Engineer: The target is a helix-turn-helix domain-containing protein from Ktedonobacterales.

Target sequence: MPATETAKGDAPPIRMLLTMRQVAQALSLSLRFANTLVLTGQIRSVKIGRSRRVWVADLQAFVERQAELS

Starting antibody Fv: VH: QVQLVQSGAEVKKPGSSVKVSCKASGGTSSNLLISWVRQAPGQGLEWMGWIISFNGRINYAQKFQGRVIITADESSNTAYMELNSLKSEDTAVYYCAKLKLFFDPGVVGITGLTLAIWGQGTMVTVSS VL: DIVLTQTPLSLPVSLGDQASISCRSSQSLLLSDGNNVLHWYLQKPGQSPKLLIYKASNRFSGVPDRFSGSGSGTDFTLKISRVEAEDLGVYFCSQGFIDYPTTFGAGTKLELK

A model of the two together, with the target as the first chain:
């Protein structure tokens, strides 16, 4: 799903779609390891045609989930 | 509901090594995000290093570089801190703590951390 | 390394008093998103530290609303509106930039007069 709203001043909105290379950069991972996180379901992704993308919000949720208490 | 349970107290001789375990339970993720902090008797808190298992990063405080080894075993949800070449000034309570990471969607990256949940501490006494 | 200076180092109080603890950083803790990467912990006698306040002003889960944090950049304050017996112990400020070594203030001991 493409981004449907622009709400956050100067910063890219959390509704932005990322390439897998951008995901790897954001998490300080190799592309291979980032793909593994997606393929094992730890990070939600979407397919748009042949391309795999990740919402910024889903990437943020993954990071925050690592500290989740319950 | 996340809990960190550490291994028991240890008495060690100078020049030996200690390995403290930190078992995580009650979380929803198998990834281990653990920082290690020590506190000598009557003193403040001193950061030793952390591990973030989902990106494979380990960061050591410069003071302990070369003497400390931090590892994680995700299959057992257990992190370890090994401190080598012990000296009497290494006598302290050693804590593990679960990191809470801060993600900034504007720069699309992890920018900060805090130590959200702490283990009960492990007393390590180094006596000559 | 980022140095954090706490004042006072010892704070004698009576129960019911307001208490105020200062933390000053050697450099700005302000992130580009407007948040400050400054945190407060309480260590009660014989216990491990516990997170009270994260990112300068956010109370952690289960922390009573008599605790509040404020400040930005280099100057930060923790306030306790009405000190209770369970609030006694040592308070530490800390910074947690991902790219810097984690550092702590020396601590402020909140104790009865």
């Amino acid at each position: 799903m493409p981004a449907t709203e622009t709400a956050k001043g100067d910063a890219p909105p959390i509704r932005m779609l990322l390439t897998m290379r951008q995901v790897a950069q954001a998490l300080s991972l190799s592309l291979r390891f980032a793909n593994t996180l997606v393929l094992t379901g730890q990070i939600r992704s979407v397919k748009i045609g042949r391309s795999r993308r990740v919402w910024v919000a889903d990437l943020q949720a993954f990071v925050e989930r690592q500290a989740e208490l319950s | 509901q996340v809990q960190l349970v550490q291994s028991g107290a240890e008495v060690k001789k100078p020049g030996s090594s200690v390995k403290v375990s930190c078992k995580a339970s009650g979380g929803t993720s198998s990834n281990l995000l653990i920082s290690w902090v020590r506190q000598a008797p009557g003193q403040g808190l001193e950061w030793m290093g952390w591990i973030i298992s989902f990106n494979g990063r380990i960061n050591y405080a410069q003071k302990f570089q070369g003497r400390v080894i931090i590892t994680a075993d995700e299959s057992s949800n257990t992190a370890y801190m090994e401190l080598n070449s012990l000296k009497s000034e290494d006598t302290a309570v050693y804590y593990c703590a679960k990191l809470k990471l801060f993600f900034d969607p504007g720069v699309v990256g992890i920018t900060g951390l805090t130590l959200a949940i702490w283990g009960q501490g492990t007393m390590v006494t180094v006596s000559s | 390394d980022i140095v954090l200076t706490q004042t006072p180092l010892s704070l004698p109080v009576s129960l019911g008093d307001q208490a105020s603890i200062s933390c000053r950083s050697s450099q700005s803790l302000l992130l580009s998103d407007g948040n400050n990467v400054l945190h407060w912990y309480l260590q009660k006698p014989g216990q491990s530290p516990k997170l009270l306040i994260y990112k300068a002003s956010n109370r952690f889960s289960g922390v009573p609303d008599r605790f509040s944090g404020s400040g930005s950049g280099t100057d930060f304050t923790l306030k306790i509106s009405r000190v209770e017996a369970e609030d006694l112990g040592v308070y530490f400020c800390s910074q947690g930039f991902i790219d810097y070594p984690t550092t702590f203030g020396a601590g402020t001991k909140l104790e009865l007069k």

Analyst: All structures and outcomes here are computed predictions, and none has been tested by experiment.

Engineer: Numbering sequentially along each chain, what happens with F to R at position 54 of VH, in CDR-H2?

Analyst: Computed binding goes down, so the starting design remains the running best. VH F54 rests against target F62 and Q66, whereas the arginine variant cannot be placed reliably. The likely cost is trading an aromatic ring for a flexible, charged side chain beside a hydrophobic target residue.

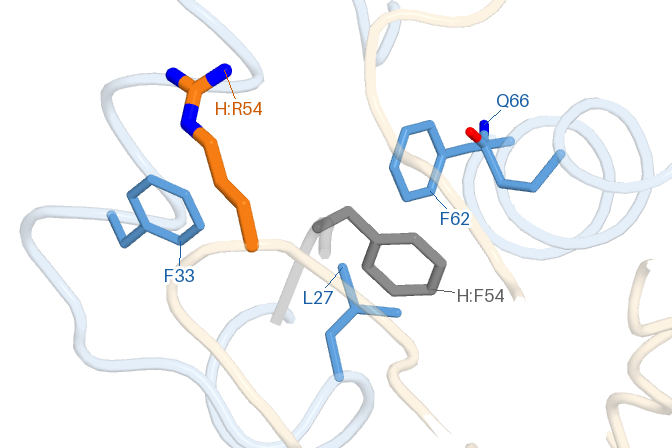
VH F to R at position 54, overlaid on the earlier pose near target L27, F33, F62 and Q66, with the old side chain gray, the new one orange and target residues blue. In every panel, a dashed line is a polar contact in that particular model; the discussion ignores those that don't recur across predictions.

Engineer: What about N to R at position 55 of VH, next door?

Analyst: The modelled interface improves greatly, and this becomes the running best. Like the asparagine, VH R55 hydrogen-bonds to the backbone of target L27 and lies against L29, so its own contacts don't explain the gain. Farther away, the backbones of VH T28 and S29 gain hydrogen bonds to target E68, and VH V2 moves from target L69 to E68.

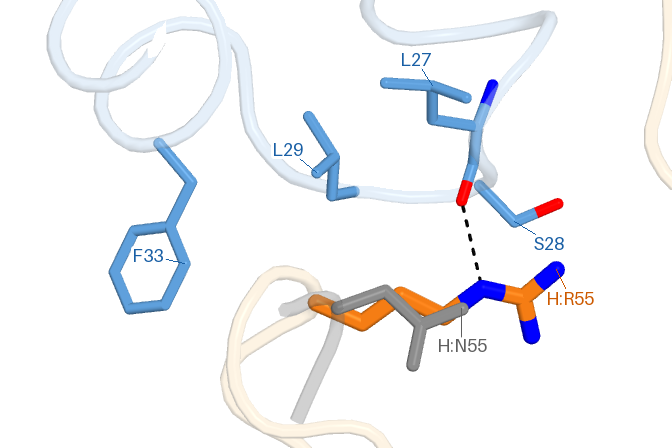
VH N to R at position 55, with target L27, S28, L29 and F33.

Engineer: Suppose VH takes S to Y at position 29, in CDR-H1, and F to L at position 103, in CDR-H3.

Analyst: Computed binding goes down sharply, and neither edit is kept. In the running best, VH S29 hydrogen-bonds to target Q66 and E68, while VH F103 covers L59, Q60 and V63 on a target helix. The variant has no dependable pose. Crowding by tyrosine and poorer coverage by leucine are both plausible, but this pair cannot separate them.

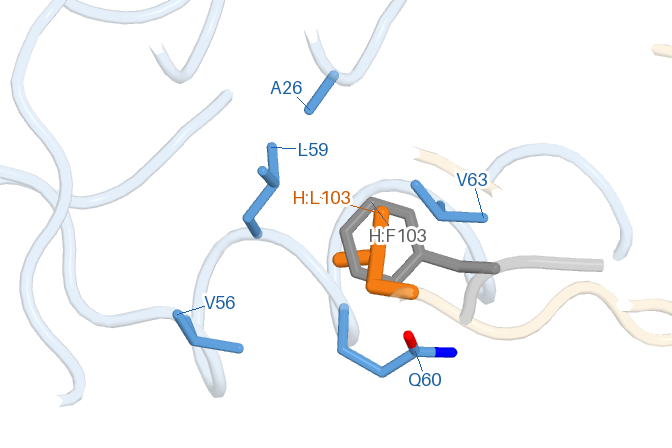
VH F to L at position 103, with target A26, V56, L59, Q60 and V63.

Engineer: And G to H at position 56 of VH, in CDR-H2?

Analyst: Computed binding is about the same, so the glycine stays. VH G56 only grazes target F33, and histidine makes fuller contact with that ring. VH S29 also settles against target Q66, but the backbone bonds from VH T28 and S29 to target E68 disappear. The gains and losses may cancel.

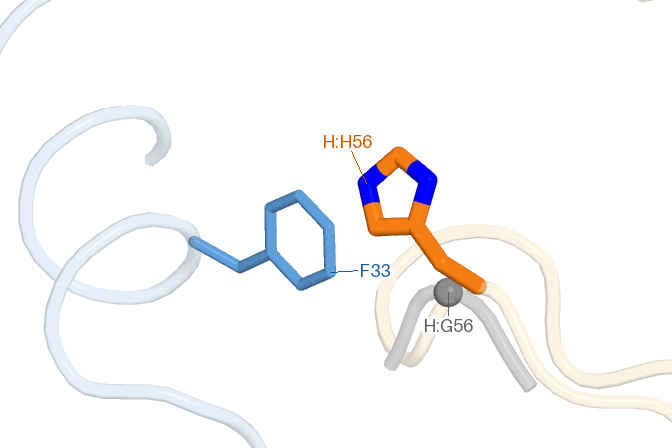
VH G to H at position 56, beside target F33.

Engineer: How does VH fare with G to Y at position 27 and T to I at position 28, both in CDR-H1?

Analyst: The modelled interface deteriorates badly, and the pair is dropped. VH G27 brushes target E68, and the tyrosine does no more than brush Q66. VH I28 finds no stable partner, losing the backbone bond that threonine makes to target E68. VH V2 and S29 let go of E68 too, suggesting that this loop no longer fits the target's C-terminal tail.

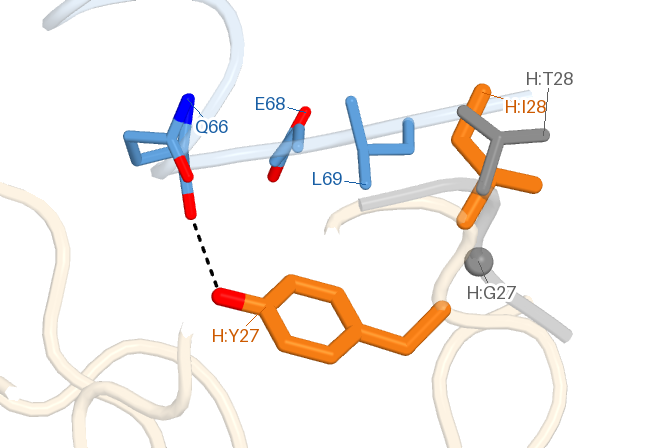
VH G to Y at position 27 and T to I at position 28, with target Q66, E68 and L69.

Engineer: What if VH G to Y at position 27 comes with K to R at position 98, in CDR-H3?

Analyst: Computed binding goes up, and both edits join the running best. VH Y27 now lies against target A67 and L69, nonpolar partners that suit its ring. VH R98 keeps lysine's hydrogen bond to the backbone of target Q66 but gives up the A67 contact and a salt bridge with E68.

The tail is held differently. The earlier VH T28 and S29 backbone bonds to target E68 give way to backbone-to-backbone bonds, from VH T28 to target E68 and from VH G26 to target S70. That pairing may explain the gain, though neither edit can take the credit alone.

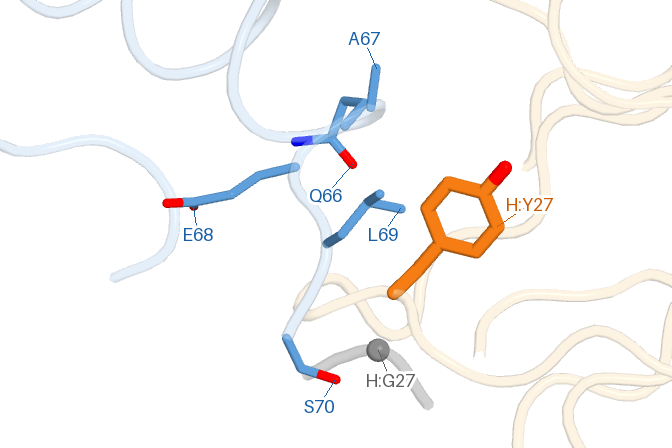
VH G to Y at position 27, with target Q66, A67, E68, L69 and S70.

Engineer: What comes of G to D at position 56 with L to M at position 101, in CDR-H2 and CDR-H3 of VH?

Analyst: Computed binding goes down a long way, leaving the running best unchanged. VH position 56 swaps a faint contact with target F33 for one with S30, and VH position 101 skims target V63 with either side chain. Elsewhere, VH F54 loses target L37, and VH T28 loses its packing against target E68. These modest changes don't clearly explain so large a drop.

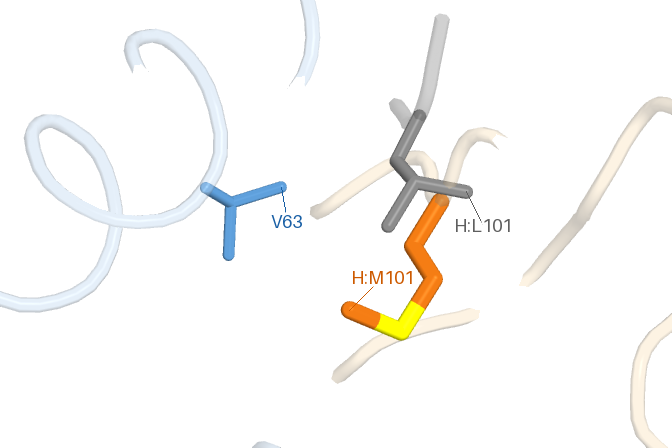
VH L to M at position 101, beside target V63.

Engineer: What does reverting R to N at position 55 of VH do?

Analyst: The modelled interface deteriorates, so arginine is retained. Either residue bonds to the backbone of target L27 and touches L29. With asparagine, however, VH F54 shifts from target L37 to L27, and VH I110 loses its backbone pairing with target A26. Arginine is now favored in two backgrounds, perhaps through how it seats the surrounding loops.

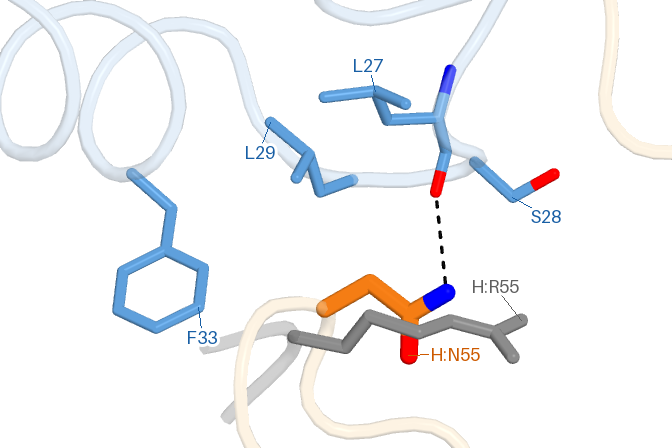
VH R to N at position 55, with target L27, S28, L29 and F33.

Engineer: Consider VH G to D at position 26, in CDR-H1, with V to A at position 108, in CDR-H3.

Analyst: Computed binding goes down steeply, and both edits are discarded. VH G26 bonds through its backbone to target S70, and VH V108 sits against target L18 and V56. No reliable placement emerges for the variant. Aspartate may restrict a backbone shape that glycine allows, or alanine may be too short to cover the hydrophobic patch.

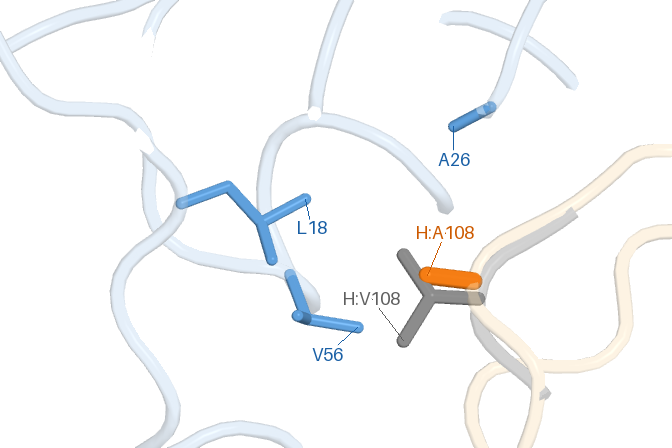
VH V to A at position 108, with target L18, A26 and V56.

Engineer: And reverting both Y to G at position 27 and R to N at position 55 in VH?

Analyst: The modelled interface deteriorates severely, so the running best stands. VH N55 keeps the local contacts, but VH G27 merely grazes target S70 where tyrosine covers A67 and L69. The pose shifts: VH V2, A116 and I117 take up target L69, while VH G26 and T28 lose their backbone pairing with the tail. The drop exceeds that for asparagine alone, suggesting that the ring helps hold the tail in place.

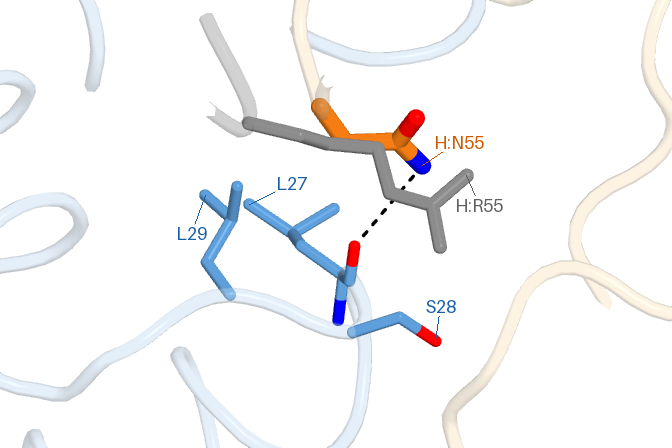
VH R to N at position 55, with target L27, S28 and L29.

Engineer: How about VH Y to G at position 27 with V to I at position 108?

Analyst: Computed binding goes down heavily, and neither edit is carried forward. VH I108 keeps target L18 and trades V56 for M16, while VH G27 has no lasting contact. Target L69 moves to VH V2, VH I117 and VL F60, and the tail's pairing with VH G26 and T28 again breaks. The repeated pattern points to the missing ring, though isoleucine may contribute.

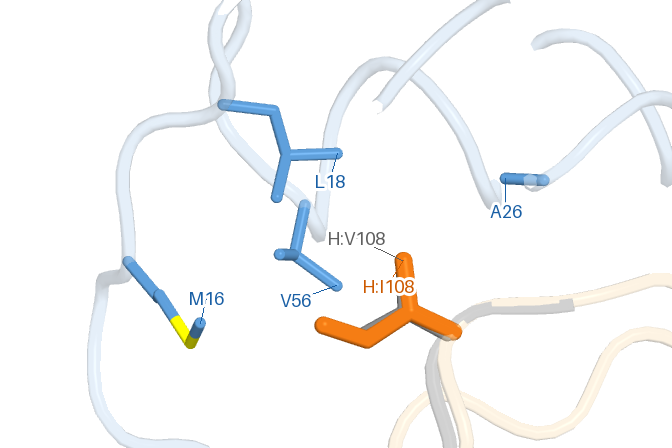
VH V to I at position 108, with target M16, L18, A26 and V56.

Engineer: What follows from Y to R at position 27 and F to A at position 103 in VH?

Analyst: The modelled interface deteriorates greatly, and the variant is set aside. Its pose is too uncertain to assign contacts. The edits remove the VH Y27 ring from target A67 and L69 and the VH F103 ring from target L59, Q60 and V63. Lost nonpolar packing is a reasonable explanation, with each edit's share unknown.

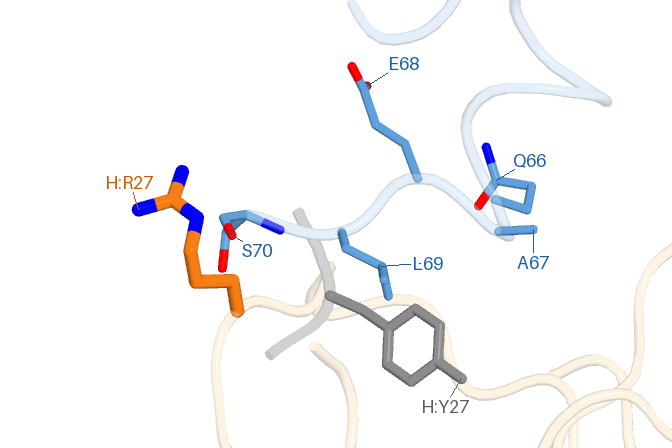
VH Y to R at position 27, overlaid on the earlier pose, with target Q66 through S70.

Engineer: In CDR-H2 of VH, what about F to Y at position 54 with R to P at position 55?

Analyst: Computed binding goes down by a wide margin, so both are rejected. VH F54 nestles among target L29, L37, F62 and Q66, and VH R55 bonds to the backbone of target L27. The variant yields no trustworthy pose. Tyrosine may put a hydroxyl in a largely hydrophobic site, while proline cannot donate a hydrogen bond and could distort the loop.

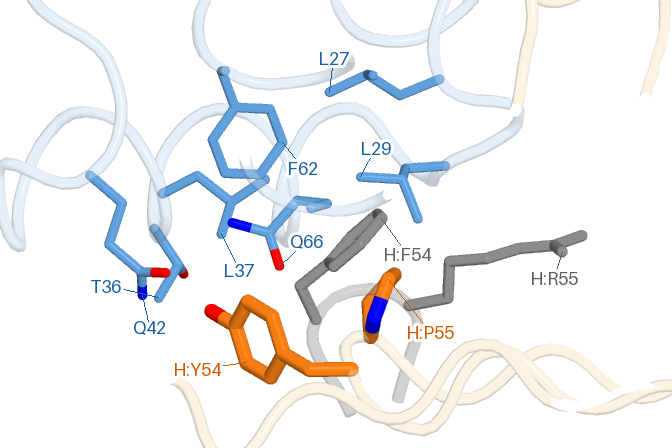
VH F to Y at position 54 and R to P at position 55, with target residues including L27, L29, L37, F62 and Q66.

Engineer: Suppose VH takes T to I at position 28 with G to R at position 109, in CDR-H3.

Analyst: The modelled interface improves, making this the running best. VH I28 loses threonine's side-chain hydrogen bond to target E68 but keeps the backbone pairing, and its packing extends from E68 and S70 to R65 and L69. VH Q3 also reaches target L69. VH R109, like the glycine, hardly meets target A26.

The contacts point toward isoleucine's larger nonpolar surface, although the edits are not separated. VH Y27 and I28 fare badly together alongside K98 and G109, so their value appears to depend on context.

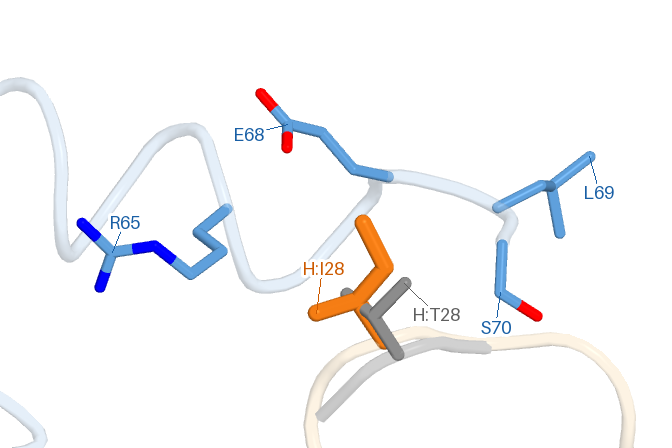
VH T to I at position 28, with target R65, E68, L69 and S70.

Engineer: What happens with VH Y to F at position 27 and R to N at position 98?

Analyst: Computed binding holds roughly level, and the running best is kept. VH F27 still lies against target L69, though no longer A67. VH N98 only skims target Q66 and A67, without arginine's bond to the Q66 backbone. Unless the edits offset each other, neither that bond nor the tyrosine hydroxyl seems essential.

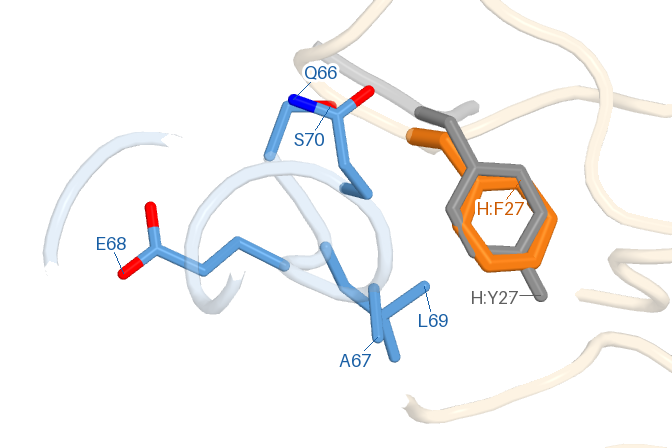
VH Y to F at position 27, with target Q66 through S70.

Engineer: And VH R to M at position 55 with P to M at position 105, in CDR-H3?

Analyst: The modelled interface deteriorates sharply, and neither is adopted. VH M55 retains target L29, but its side chain cannot donate a hydrogen bond, and the link to the L27 backbone is gone. VH M105 keeps target Q60 and exchanges I14 for V56. VH G26 also releases target S70. Losing either arginine's polar group or proline's rigidity could be responsible.

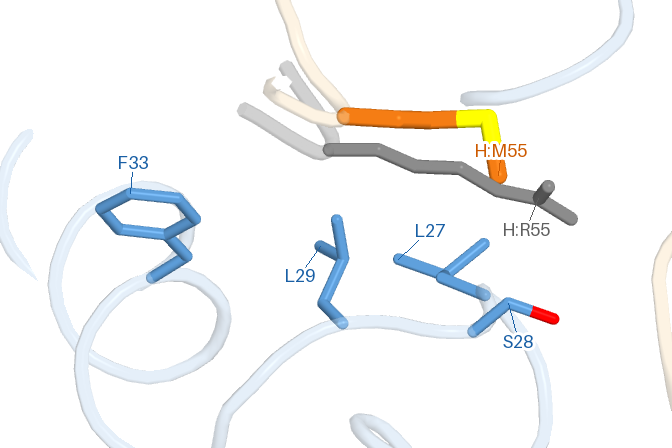
VH R to M at position 55, with target L27, S28, L29 and F33.

Engineer: How does VH respond to G to T at position 56 with K to W at position 100, in CDR-H3?

Analyst: Computed binding goes down greatly, so the running best stays. VH T56 meets target F33, and VH W100 touches target A67 just as lysine does. VH R57 gains a bond to the backbone of target S28, but VH R55 loses its bond to target L27, and the hold on the tail loosens at L69 and S70. Added bulk at either site may displace neighboring contacts.

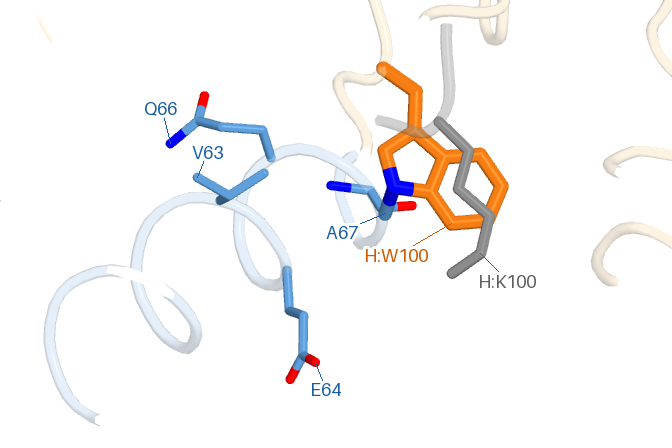
VH K to W at position 100, with target V63, E64, Q66 and A67.

Engineer: What does S to Y at position 29 of VH do by itself?

Analyst: The modelled interface deteriorates badly, and serine stays. VH S29 fits against target Q66 and hydrogen-bonds to it, whereas tyrosine only brushes R65. VH Q3 loses target L69 as well. The ring probably cannot fit where the small hydroxyl side chain does. This edit could also account for the earlier drop when paired with VH L103, leaving that leucine's effect unknown.

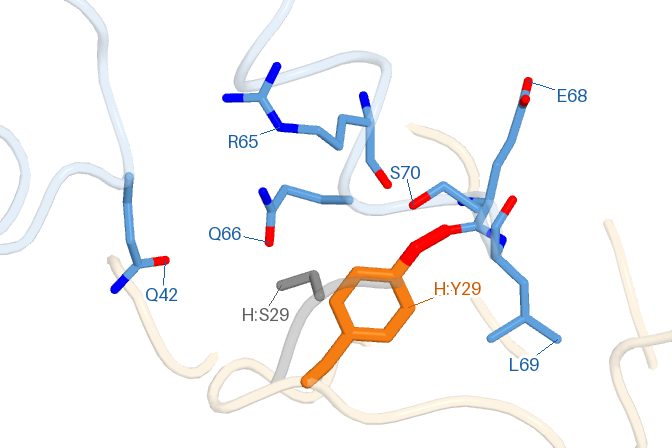
VH S to Y at position 29, with target Q42, R65, Q66, E68, L69 and S70.

Engineer: Which design is best overall?

Analyst: It carries five VH edits: G to Y at position 27, T to I at position 28, N to R at position 55, K to R at position 98 and G to R at position 109. VL is unchanged. Its computed binding is far above the start's, and its interface is predicted with confidence.

Final sequence: VH: QVQLVQSGAEVKKPGSSVKVSCKASGYISSNLLISWVRQAPGQGLEWMGWIISFRGRINYAQKFQGRVIITADESSNTAYMELNSLKSEDTAVYYCARLKLFFDPGVVRITGLTLAIWGQGTMVTVSS VL: DIVLTQTPLSLPVSLGDQASISCRSSQSLLLSDGNNVLHWYLQKPGQSPKLLIYKASNRFSGVPDRFSGSGSGTDFTLKISRVEAEDLGVYFCSQGFIDYPTTFGAGTKLELK

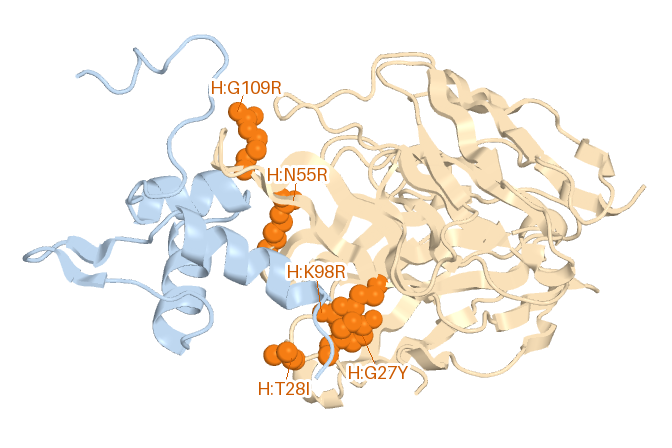
The whole final complex, with the target pale blue, the binder pale orange and side chains that differ from the start as orange spheres.

Engineer: What does this target want from a binder?

Analyst: The predictions favor an interface carried by VH. Along the target's tail, they favor an aromatic ring at VH 27 against target L69, flanked by backbone bonds from VH G26 and I28 to target S70 and E68. Around target Q66, they favor small, polar VH S29, with VH N31 and R98 also hydrogen-bonding, although R98 appears replaceable. In CDR-H2, they favor phenylalanine at VH 54 among target L29, L37 and F62, and arginine at VH 55 by the backbone of target L27.

CDR-H3 supplies nonpolar cover, with VH L101, F103 and I110 around target V63, VH P105 on target I14 and VH V108 on target L18. None of these is edited alone, so their individual requirements are less certain.

The clearest things to avoid in VH are tyrosine at 29, arginine at 54 and asparagine at 55. Paired edits also argue against removing the ring at 27 or replacing G26, and larger residues at 56 show no benefit. An added contact tends to bring no predicted gain when the backbone bonds to the target's tail are lost along the way.